# Nanobody design against the Flavobacterium nucleoid-associated protein EG849_04150

Target sequence: MFGDLMGMMGKLKETQQKIEETKKRLDSVLIDEQSSDGLLKVTLTANRTVKSIEVDDSLLEDKEQLEDYLVLVMNKAIEKASKVNDAELGAVAQDGMPNIPGLDMFK

Starting nanobody, numbered sequentially along the chain: QVQLVESGGGSVQAGGSLRLSCAASGVNGAFLVMGWFRQAPGKQREFVAAIFADGGTTYYADSVKGRFTITRDNAKNTMYLQMDSLKPEDTAVYYCNAFLFEKRVDVDEYWGQGTQVTVSS

A model of the two together, with the target as the first chain:
């Protein structure tokens, strides 16, 4: 009886540590995205940190065109990074969570 | 910022009763388990009682079974410890403890600052 409680609390602490480790590892997971024509390329981490932006010289001639490309490609990249982030963290939490009385009340 | 704040501590004679409260603020999730620990001077912190999110699954240290009752109010993010038939051995600082589950699947542990309970013979 008491051992079941301490076992569950220990598992929660382990899962917390695994989540923290995964968040740090996601800083090294790179997400690449680009415009359909390849003229704008961006790289983010799975934590949504921008690592690089590569702009083809042809986009430098029209400021509004470049700005439109940036909005589209960056939003697409952020969405892709967020999907990877959610999947990685969700898997760690699901695998590590003990059976907790009442947990499904919060889903 | 999540904070756990204990209240209800004080001094009482042996055989008396106290009710501790632990109120949570800044919560953006749900508590999986909440509990009480205590620490007497010169001793290690020891487990007292815990209650899970269902409000009905509880655990007690052997030294307090039958005398202490833990409850929680999920709507208020508050838990309570009813302490009856108090003994001088129950004298300690009582700490609120909780594990929070946030919607991004984060699990975090929190502690209160403690409330003094003193039981005189």
């Amino acid at each position: 009886m008491f051992g079941d409680l301490m076992g569950m609390m220990g598992k929660l602490k382990e899962t917390q540590q695994k989540i923290e480790e995964t968040k740090k590892r996601l800083d090294s997971v790179l997400i690449d995205e680009q415009s359909s024509d390849g003229l704008l390329k961006v790289t983010l981490t799975a934590n949504r940190t921008v690592k690089s932006i590569e702009v083809d010289d042809s986009l430098l001639e029209d400021k509004e065109q470049l700005e439109d490309y940036l909005v589209l490609v960056m939003n697409k990249a952020i969405e892709k990074a967020s999907k990877v982030n959610d999947a990685e963290l969700g898997a760690v939490a699901q695998d590590g969570m003990p059976n907790i009385p009442g947990l499904d009340m919060f889903k | 910022q999540v904070q756990l704040v204990e209240s209800g501590g004080g001094s009482v004679q042996a055989g008396g009763s106290l009710r501790l409260s632990c109120a949570a603020s800044g919560v953006n999730g749900a508590f999986l388990v909440m509990g009480w620990f205590r620490q007497a001077p010169g001793k290690q912190r020891e487990f007292v009682a815990a209650i899970f999110a269902d409000g009905g699954t509880t655990y007690y240290a052997d030294s307090v079974k039958g005398r202490f009752t833990i409850t929680r109010d999920n709507a208020k993010n508050t838990m309570y410890l009813q302490m009856d038939s108090l003994k001088p051995e129950d004298t300690a600082v009582y700490y609120c403890n909780a594990f929070l589950f946030e919607k991004r699947v984060d699990v975090d542990e929190y502690w209160g600052q403690g409330t003094q309970v003193t039981v005189s013979s």

All structures and binding outcomes here are computational estimates, and none has been measured.

## 1. Positions 97, 99, 107 and 109

As for tyrosine in place of Asn97, arginine in place of Phe99, serine in place of Val107 and lysine in place of Glu109, the binder ends up with far weaker predicted binding. No reliable pose emerges. In the parent's CDR3, Phe99 packs against target Met9, Leu12 and Lys13, Val107 against target Leu12 and Met97, and Glu109 forms a salt bridge with target Lys13. Losing hydrophobic cover while placing positive charges near that lysine is a plausible cause.

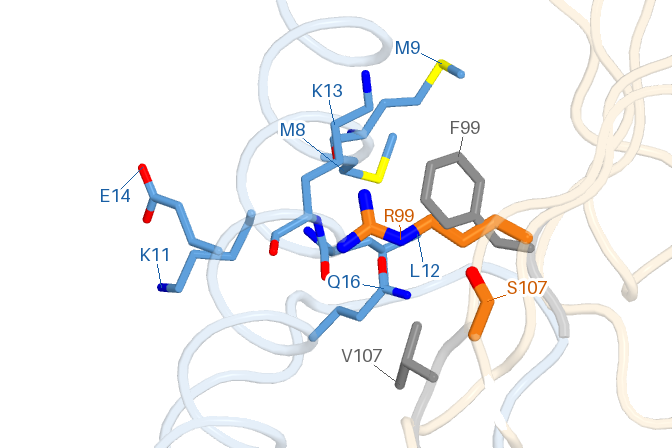
Arginine in place of Phe99 and serine in place of Val107, overlaid on the parent's pose near target Met9, Leu12, Lys13 and Gln16, with old side chains gray, new ones orange and the target blue. Each close-up shows one of several predicted models, with close polar atoms joined by dashes; the text counts only contacts that most of the models share.

## 2. Position 52

Probably, tryptophan in place of Phe52 leaves the binder holding the target less tightly, as modelled. The parent's CDR2 phenylalanine sits among target Leu5, Met8, Ile100 and Pro101. The variant has no dependable pose, which suggests that this hydrophobic site poorly accommodates a larger ring.

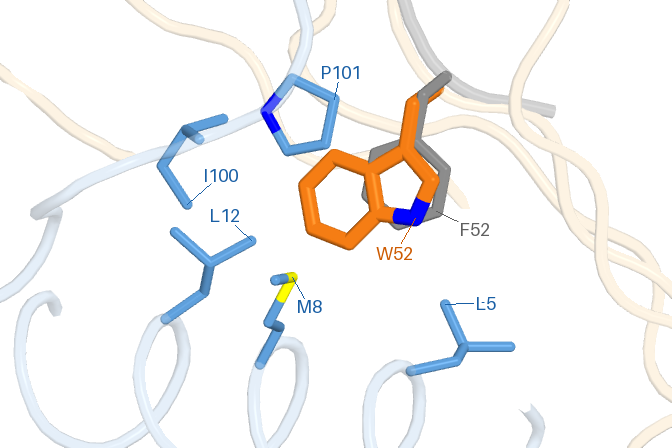
Tryptophan in place of Phe52, with target Leu5, Met8, Ile100 and Pro101.

## 3. Positions 32, 52, 53 and 54

Tryptophan in place of both Leu32 and Phe52, glutamine in place of Ala53 and histidine in place of Asp54, applied together, yield a much looser predicted binder. The original residues line the target's Met97 to Phe106 loop. Every replacement is bulkier, so crowding may explain why no convincing pose appears.

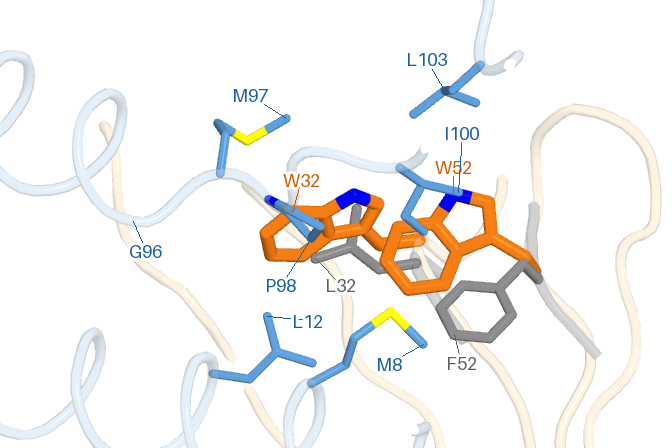
Tryptophan in place of Phe52 and Leu32, with target Met8, Met97, Ile100 and Leu103.

## 4. Position 32

Predicted affinity with glycine in place of Leu32 turns out lower, and the pose is uncertain. This CDR1 leucine rests against target Met97 and Ile100. Glycine has no side chain to offer them, so the leucine's packing probably matters.

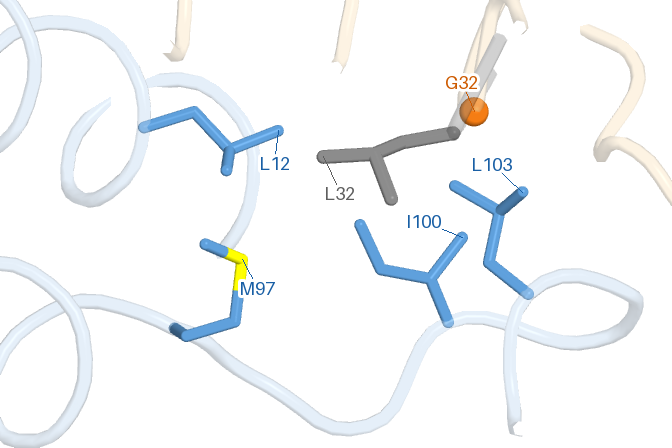
Glycine in place of Leu32, with target Met97, Ile100 and Leu103.

## 5. Positions 31, 33, 99 and 103

As for asparagine in place of Phe31, isoleucine in place of Val33, tryptophan in place of Phe99 and arginine in place of Lys103, the binder ends up binding better in the prediction. This variant becomes the parent.

Val33 only grazed target Leu12, whereas the longer Ile33 packs against target Met9. Trp99 keeps target Leu12 and Lys13 but gives up Met9, as does the binder's framework Phe37. Asn31 and Arg103 make no lasting contact. Better filling along the target helix is a reasonable explanation, though no change is tested alone.

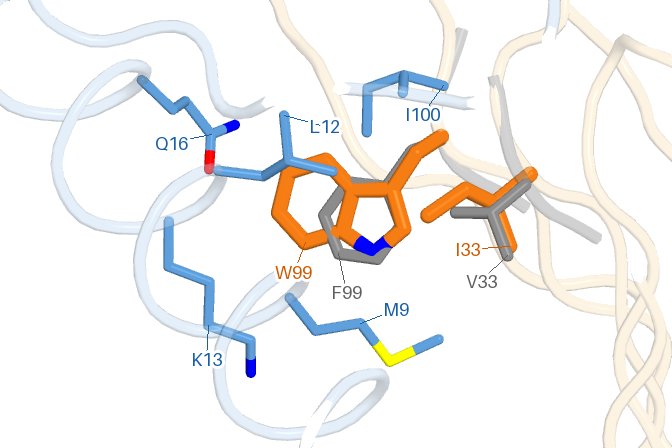
Tryptophan in place of Phe99 and isoleucine in place of Val33, with target Met9, Leu12 and Lys13.

## 6. Positions 30, 54, 59 and 99

Probably, isoleucine in place of Ala30, methionine in place of both Asp54 and Tyr59, and valine in place of Trp99 leave the binder gripping far less tightly in the model. No trustworthy pose remains. The parent's Tyr59 covers target Met1, Phe2 and Leu5, and its Trp99 covers target Leu12 and Lys13. Removing both rings may strip away too much packing surface.

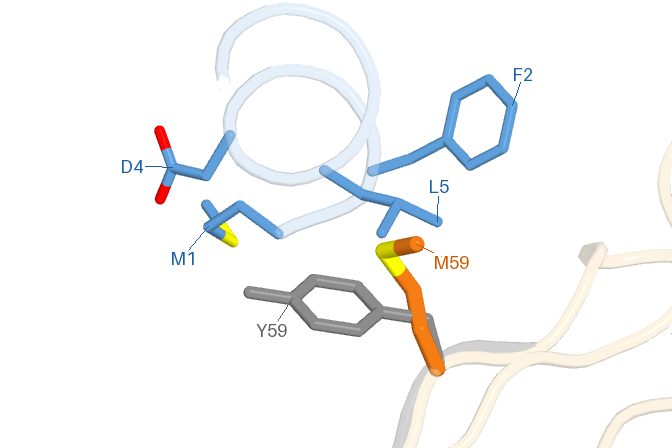
Methionine in place of Tyr59, overlaid on the parent's pose beside target Met1, Phe2 and Leu5.

## 7. Positions 33, 105 and 107

Leucine in place of Ile33, phenylalanine in place of Val105 and leucine in place of Val107, applied to this parent, yield a tighter predicted binder. All are carried forward.

Leu33 shifts its contact from target Met9 to Leu5. Phe105 retains target Leu89 and Gly90, adds Asp86, and hydrogen-bonds through its backbone to target Lys23. Val107 touched target Leu12 and Ile19, while Leu107 also reaches Thr15, Gln16 and Met97. The larger hydrophobic side chains seem to fill the space along the target's helices more completely. An unfavorable approach between binder Asp108 and target Glu20 also disappears.

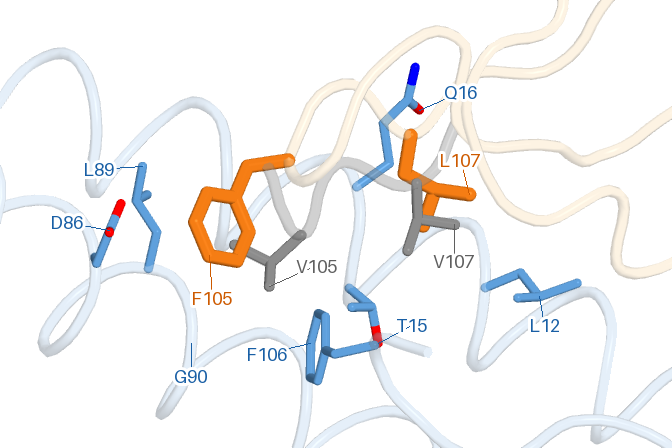
Leucine in place of Val107 and phenylalanine in place of Val105, with target Leu12, Thr15, Gln16, Asp86, Leu89 and Gly90.

## 8. Positions 30, 54 and 99

Computed affinity with isoleucine in place of Ala30, asparagine in place of Asp54 and isoleucine in place of Trp99 turns out much lower, with no reliable pose. Ala30 only brushes target Leu103, and Asp54 lies against target Pro101. Trp99 spans target Leu12, Lys13 and Gln16, a stretch that isoleucine may be too small to cover.

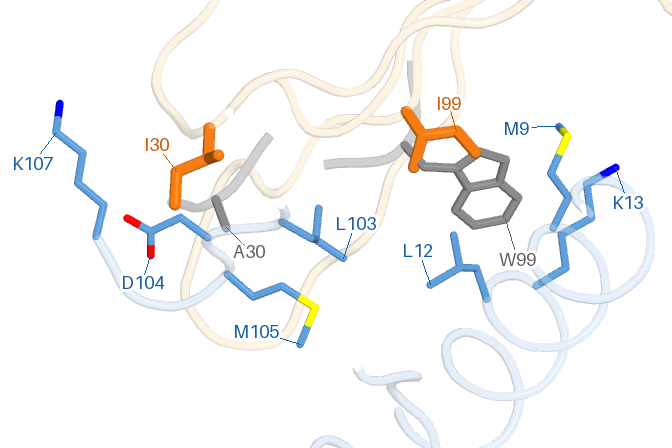
Isoleucine in place of Trp99 and Ala30, with target Leu12, Lys13 and Leu103.

## 9. Positions 33, 50, 52 and 54

As for valine in place of Leu33, methionine in place of Ala50, tyrosine in place of Phe52 and histidine in place of Asp54, the binder ends up far worse in predicted binding.

Met50 extends from target Leu5 to Met8 and Met9, but its neighbors lose ground. Val33 leaves target Leu5, Tyr52 keeps only target Met8, and His54 merely grazes target Pro101, which binder Thr57 also releases. The methionine's bulk or the tyrosine's hydroxyl may be pushing the target loop away from CDR2.

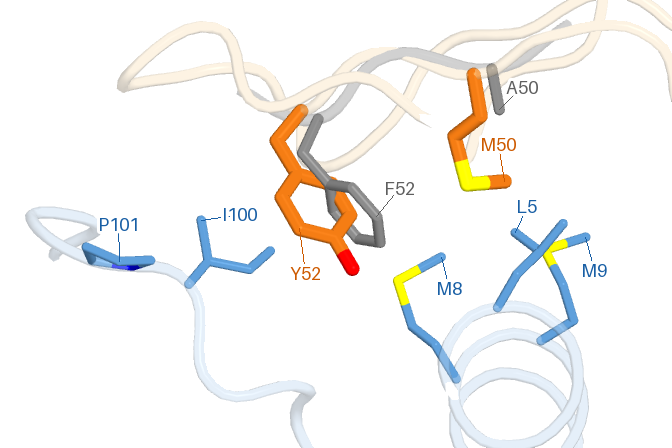
Tyrosine in place of Phe52 and methionine in place of Ala50, with target Leu5, Met8, Met9, Ile100 and Pro101.

## 10. Positions 33, 52, 54 and 105

Probably, isoleucine in place of Leu33, arginine in place of Phe52, and leucine in place of both Asp54 and Phe105 leave the modelled binding much weaker. The pose is unresolved. Arg52 would bring a charge among target Leu5, Met8 and Ile100, where burial is likely costly, and Leu105 offers less surface to target Leu89 and Gly90.

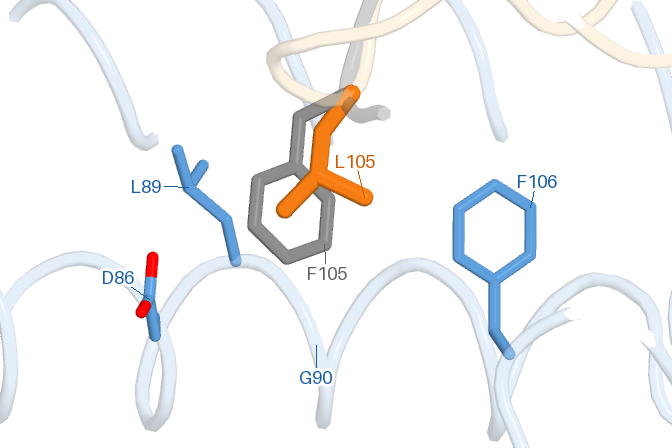
Leucine in place of Phe105, with target Asp86, Leu89 and Gly90.

## 11. Positions 54, 99 and 101

Asparagine in place of Asp54, phenylalanine in place of Trp99 and leucine in place of Phe101, applied together, yield a far looser predicted binder.

Asn54 moves from target Pro101 to Gly102, Phe99 trades target Gln16 for Met9, and Leu101 swaps target Met97 for Met105 and Phe106. Binder Leu32 loses target Ile100, and binder Thr57 loses target Pro101. A disturbed hold on the loop may contribute, but contacts are gained too, and they don't fully explain so large a drop.

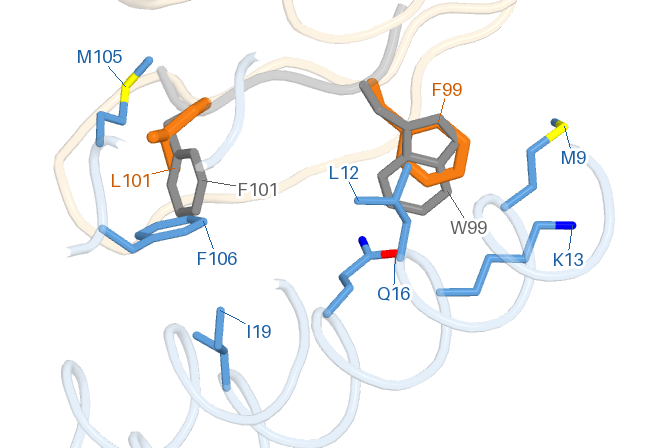
Phenylalanine in place of Trp99 and leucine in place of Phe101, with target Met9, Lys13, Gln16, Met105 and Phe106.

## 12. Positions 53, 99, 101 and 109

Expected affinity with leucine in place of Ala53, tyrosine in place of Trp99, aspartate in place of Phe101 and glutamine in place of Glu109 turns out far lower. No credible pose is found. Asp101 puts a charge where a ring packed against target Met97, and Leu53 may crowd target Leu103, which alanine already touches.

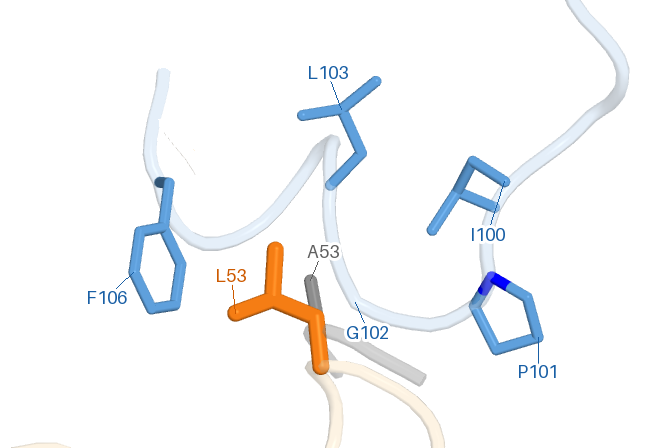
Leucine in place of Ala53, with target Pro101, Gly102 and Leu103.

## 13. Positions 52, 53 and 107

As for isoleucine in place of Phe52, leucine in place of Ala53 and glutamine in place of Leu107, the binder ends up much weaker by prediction, without a settled pose. Isoleucine may not bridge the target's helix and loop as Phe52 does. Glutamine brings a polar amide to target Leu12, Ile19 and Met97, which probably suit leucine better.

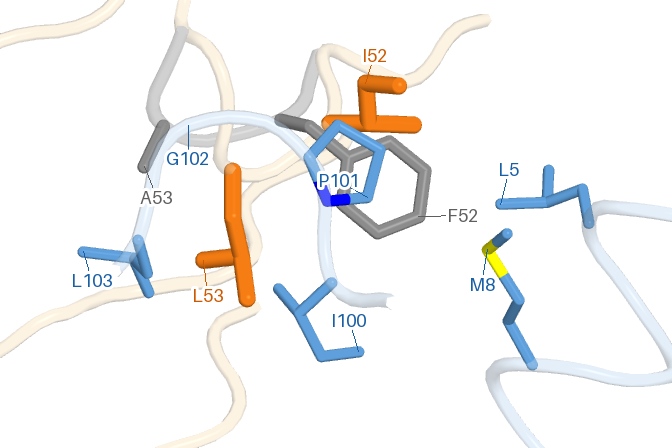
Isoleucine in place of Phe52 and leucine in place of Ala53, overlaid on the parent's pose near target Leu5, Met8, Ile100 and Leu103.

## 14. Positions 54, 59, 99 and 101

Probably, tyrosine in place of Asp54, tryptophan in place of Tyr59, phenylalanine in place of Trp99 and tryptophan in place of Phe101 leave the binder far less tightly bound in the model. Larger rings now occupy positions that faced target Pro101, Leu5 and Met97, while the ring over target Lys13 shrinks. Aromatic character alone seems insufficient, though the uncertain pose leaves the cause open.

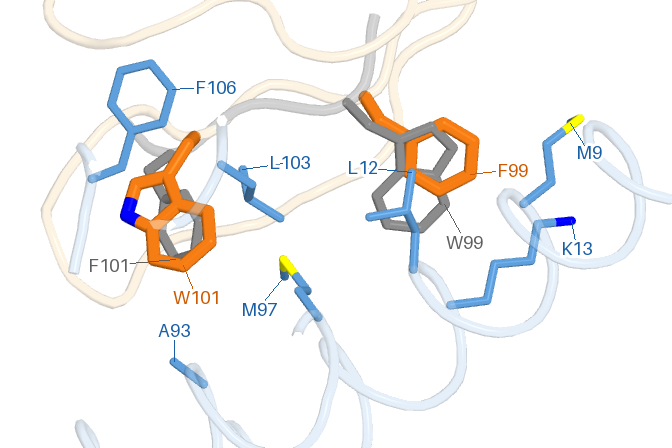
Phenylalanine in place of Trp99 and tryptophan in place of Phe101, with target Leu12, Lys13 and Met97.

## 15. Positions 53, 99 and 105

Proline in place of Ala53, phenylalanine in place of Trp99 and leucine in place of Phe105, applied to the parent, yield a much looser predicted binder with no dependable pose. Proline could distort CDR2 beside target Leu103, while the other changes shrink side chains that lie on the target's helices.

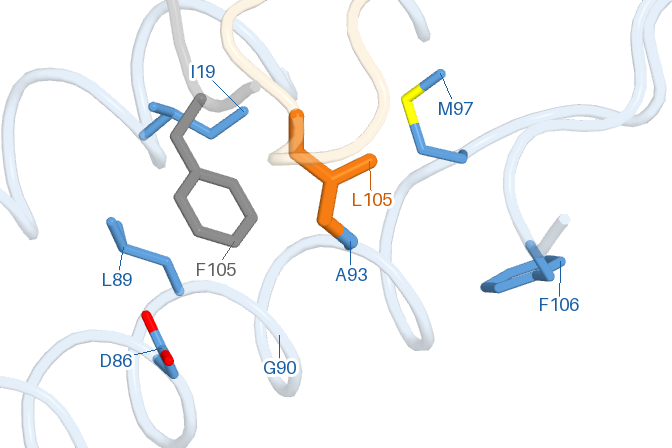
Leucine in place of Phe105, with target Asp86, Leu89 and Gly90.

## 16. Positions 30, 50, 59 and 106

Predicted affinity with leucine in place of Ala30, valine in place of Ala50, arginine in place of Tyr59 and leucine in place of Asp106 turns out far lower.

Leu106 packs against target Thr15 and Ile19 but cannot keep the aspartate's salt bridge to target Lys23. Val50 adds target Met9, Arg59 retains target Met1 and Leu5, and Leu30 makes no stable contact. The pose shifts, taking binder Leu33 and Phe52 off target Leu5 and binder Leu32 off target Ile100. The new packing apparently fails to repay these losses.

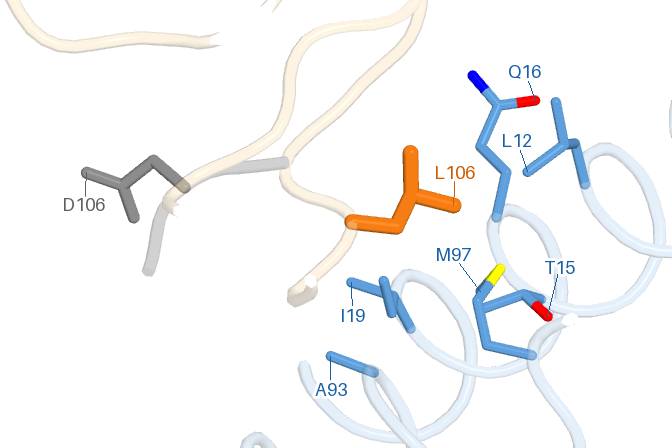
Leucine in place of Asp106, with the old binder overlaid on the new pose near target Thr15 and Ile19.

## 17. Position 104

As for glycine in place of Arg104, the binder ends up with better predicted binding, and this becomes the parent. The arginine formed a salt bridge with target Asp86, whereas glycine only skims target Lys23. The contacts don't explain the gain. Glycine may let CDR3 adopt a more comfortable turn.

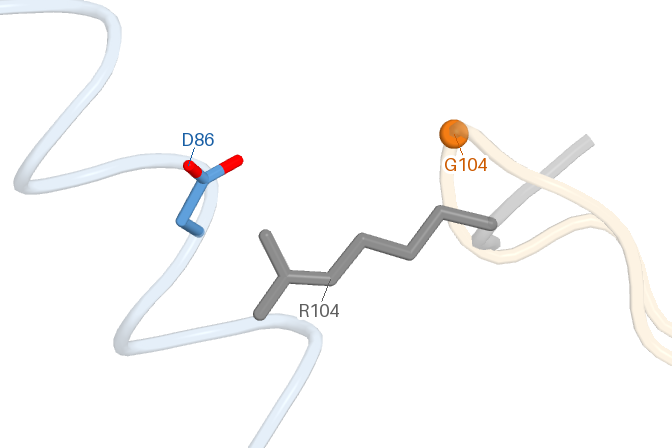
Glycine in place of Arg104, with target Asp86.

## 18. Position 54

Probably, glycine in place of Asp54 leaves the modelled binding less tight, so the aspartate stays. Asp54 packs against target Pro101 and shares a backbone hydrogen bond with it. Gly54 keeps neither, and binder Ala53 loses its own backbone bond to that proline and its packing on target Leu103. Aspartate may help hold CDR2 in the shape the target loop fits.

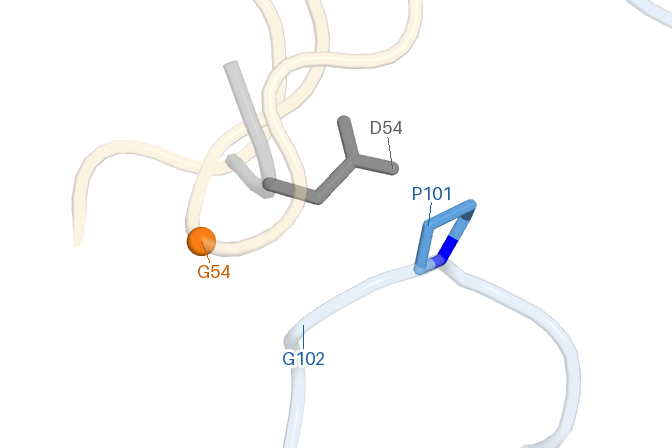
Glycine in place of Asp54, with target Pro101 and Gly102.

## The final design and what the target wants

Variant 17 is the best overall, with far stronger predicted binding than the start and moderate confidence in its interface. It carries Asn31, Leu33, Trp99, Arg103, Gly104, Phe105 and Leu107.

Final sequence: QVQLVESGGGSVQAGGSLRLSCAASGVNGANLLMGWFRQAPGKQREFVAAIFADGGTTYYADSVKGRFTITRDNAKNTMYLQMDSLKPEDTAVYYCNAWLFERGFDLDEYWGQGTQVTVSS

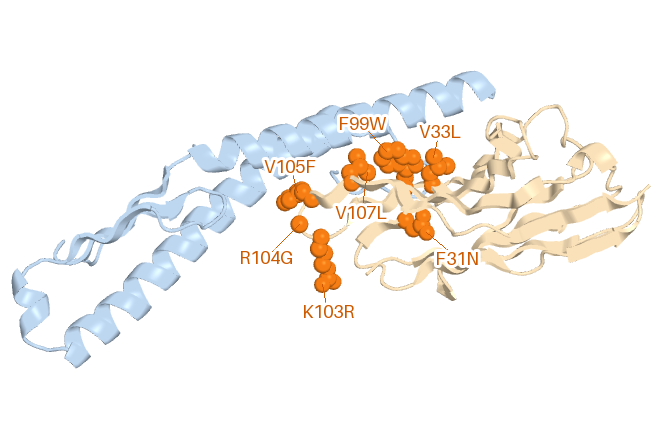
The whole final complex, with the target pale blue, the binder pale orange and side chains that differ from the start as orange spheres.

The predictions favor well-fitted hydrophobic side chains along the target's helices. In CDR3, that means Trp99 over target Leu12, Lys13 and Gln16, Phe105 against target Leu89 and Gly90, and Leu107 among target Leu12, Ile19 and Met97. Binder Leu33, Phe47, Ala50 and Tyr59 gather around target Leu5. These preferences come largely from grouped changes or retained contacts, so individual contributions are uncertain.

Single changes give firmer support to Leu32 against target Ile100, Phe52 between the target's helix and loop, Asp54 beside target Pro101, and glycine at binder position 104. The favored design also keeps a small Ala53, Phe101 against target Met97, and Asp106 paired with target Lys23.

The predictions argue against adding bulk to CDR2, shrinking the CDR3 rings, or putting charged and polar groups on hydrophobic patches. Extra contacts, even a salt bridge, do not by themselves mean better predicted binding.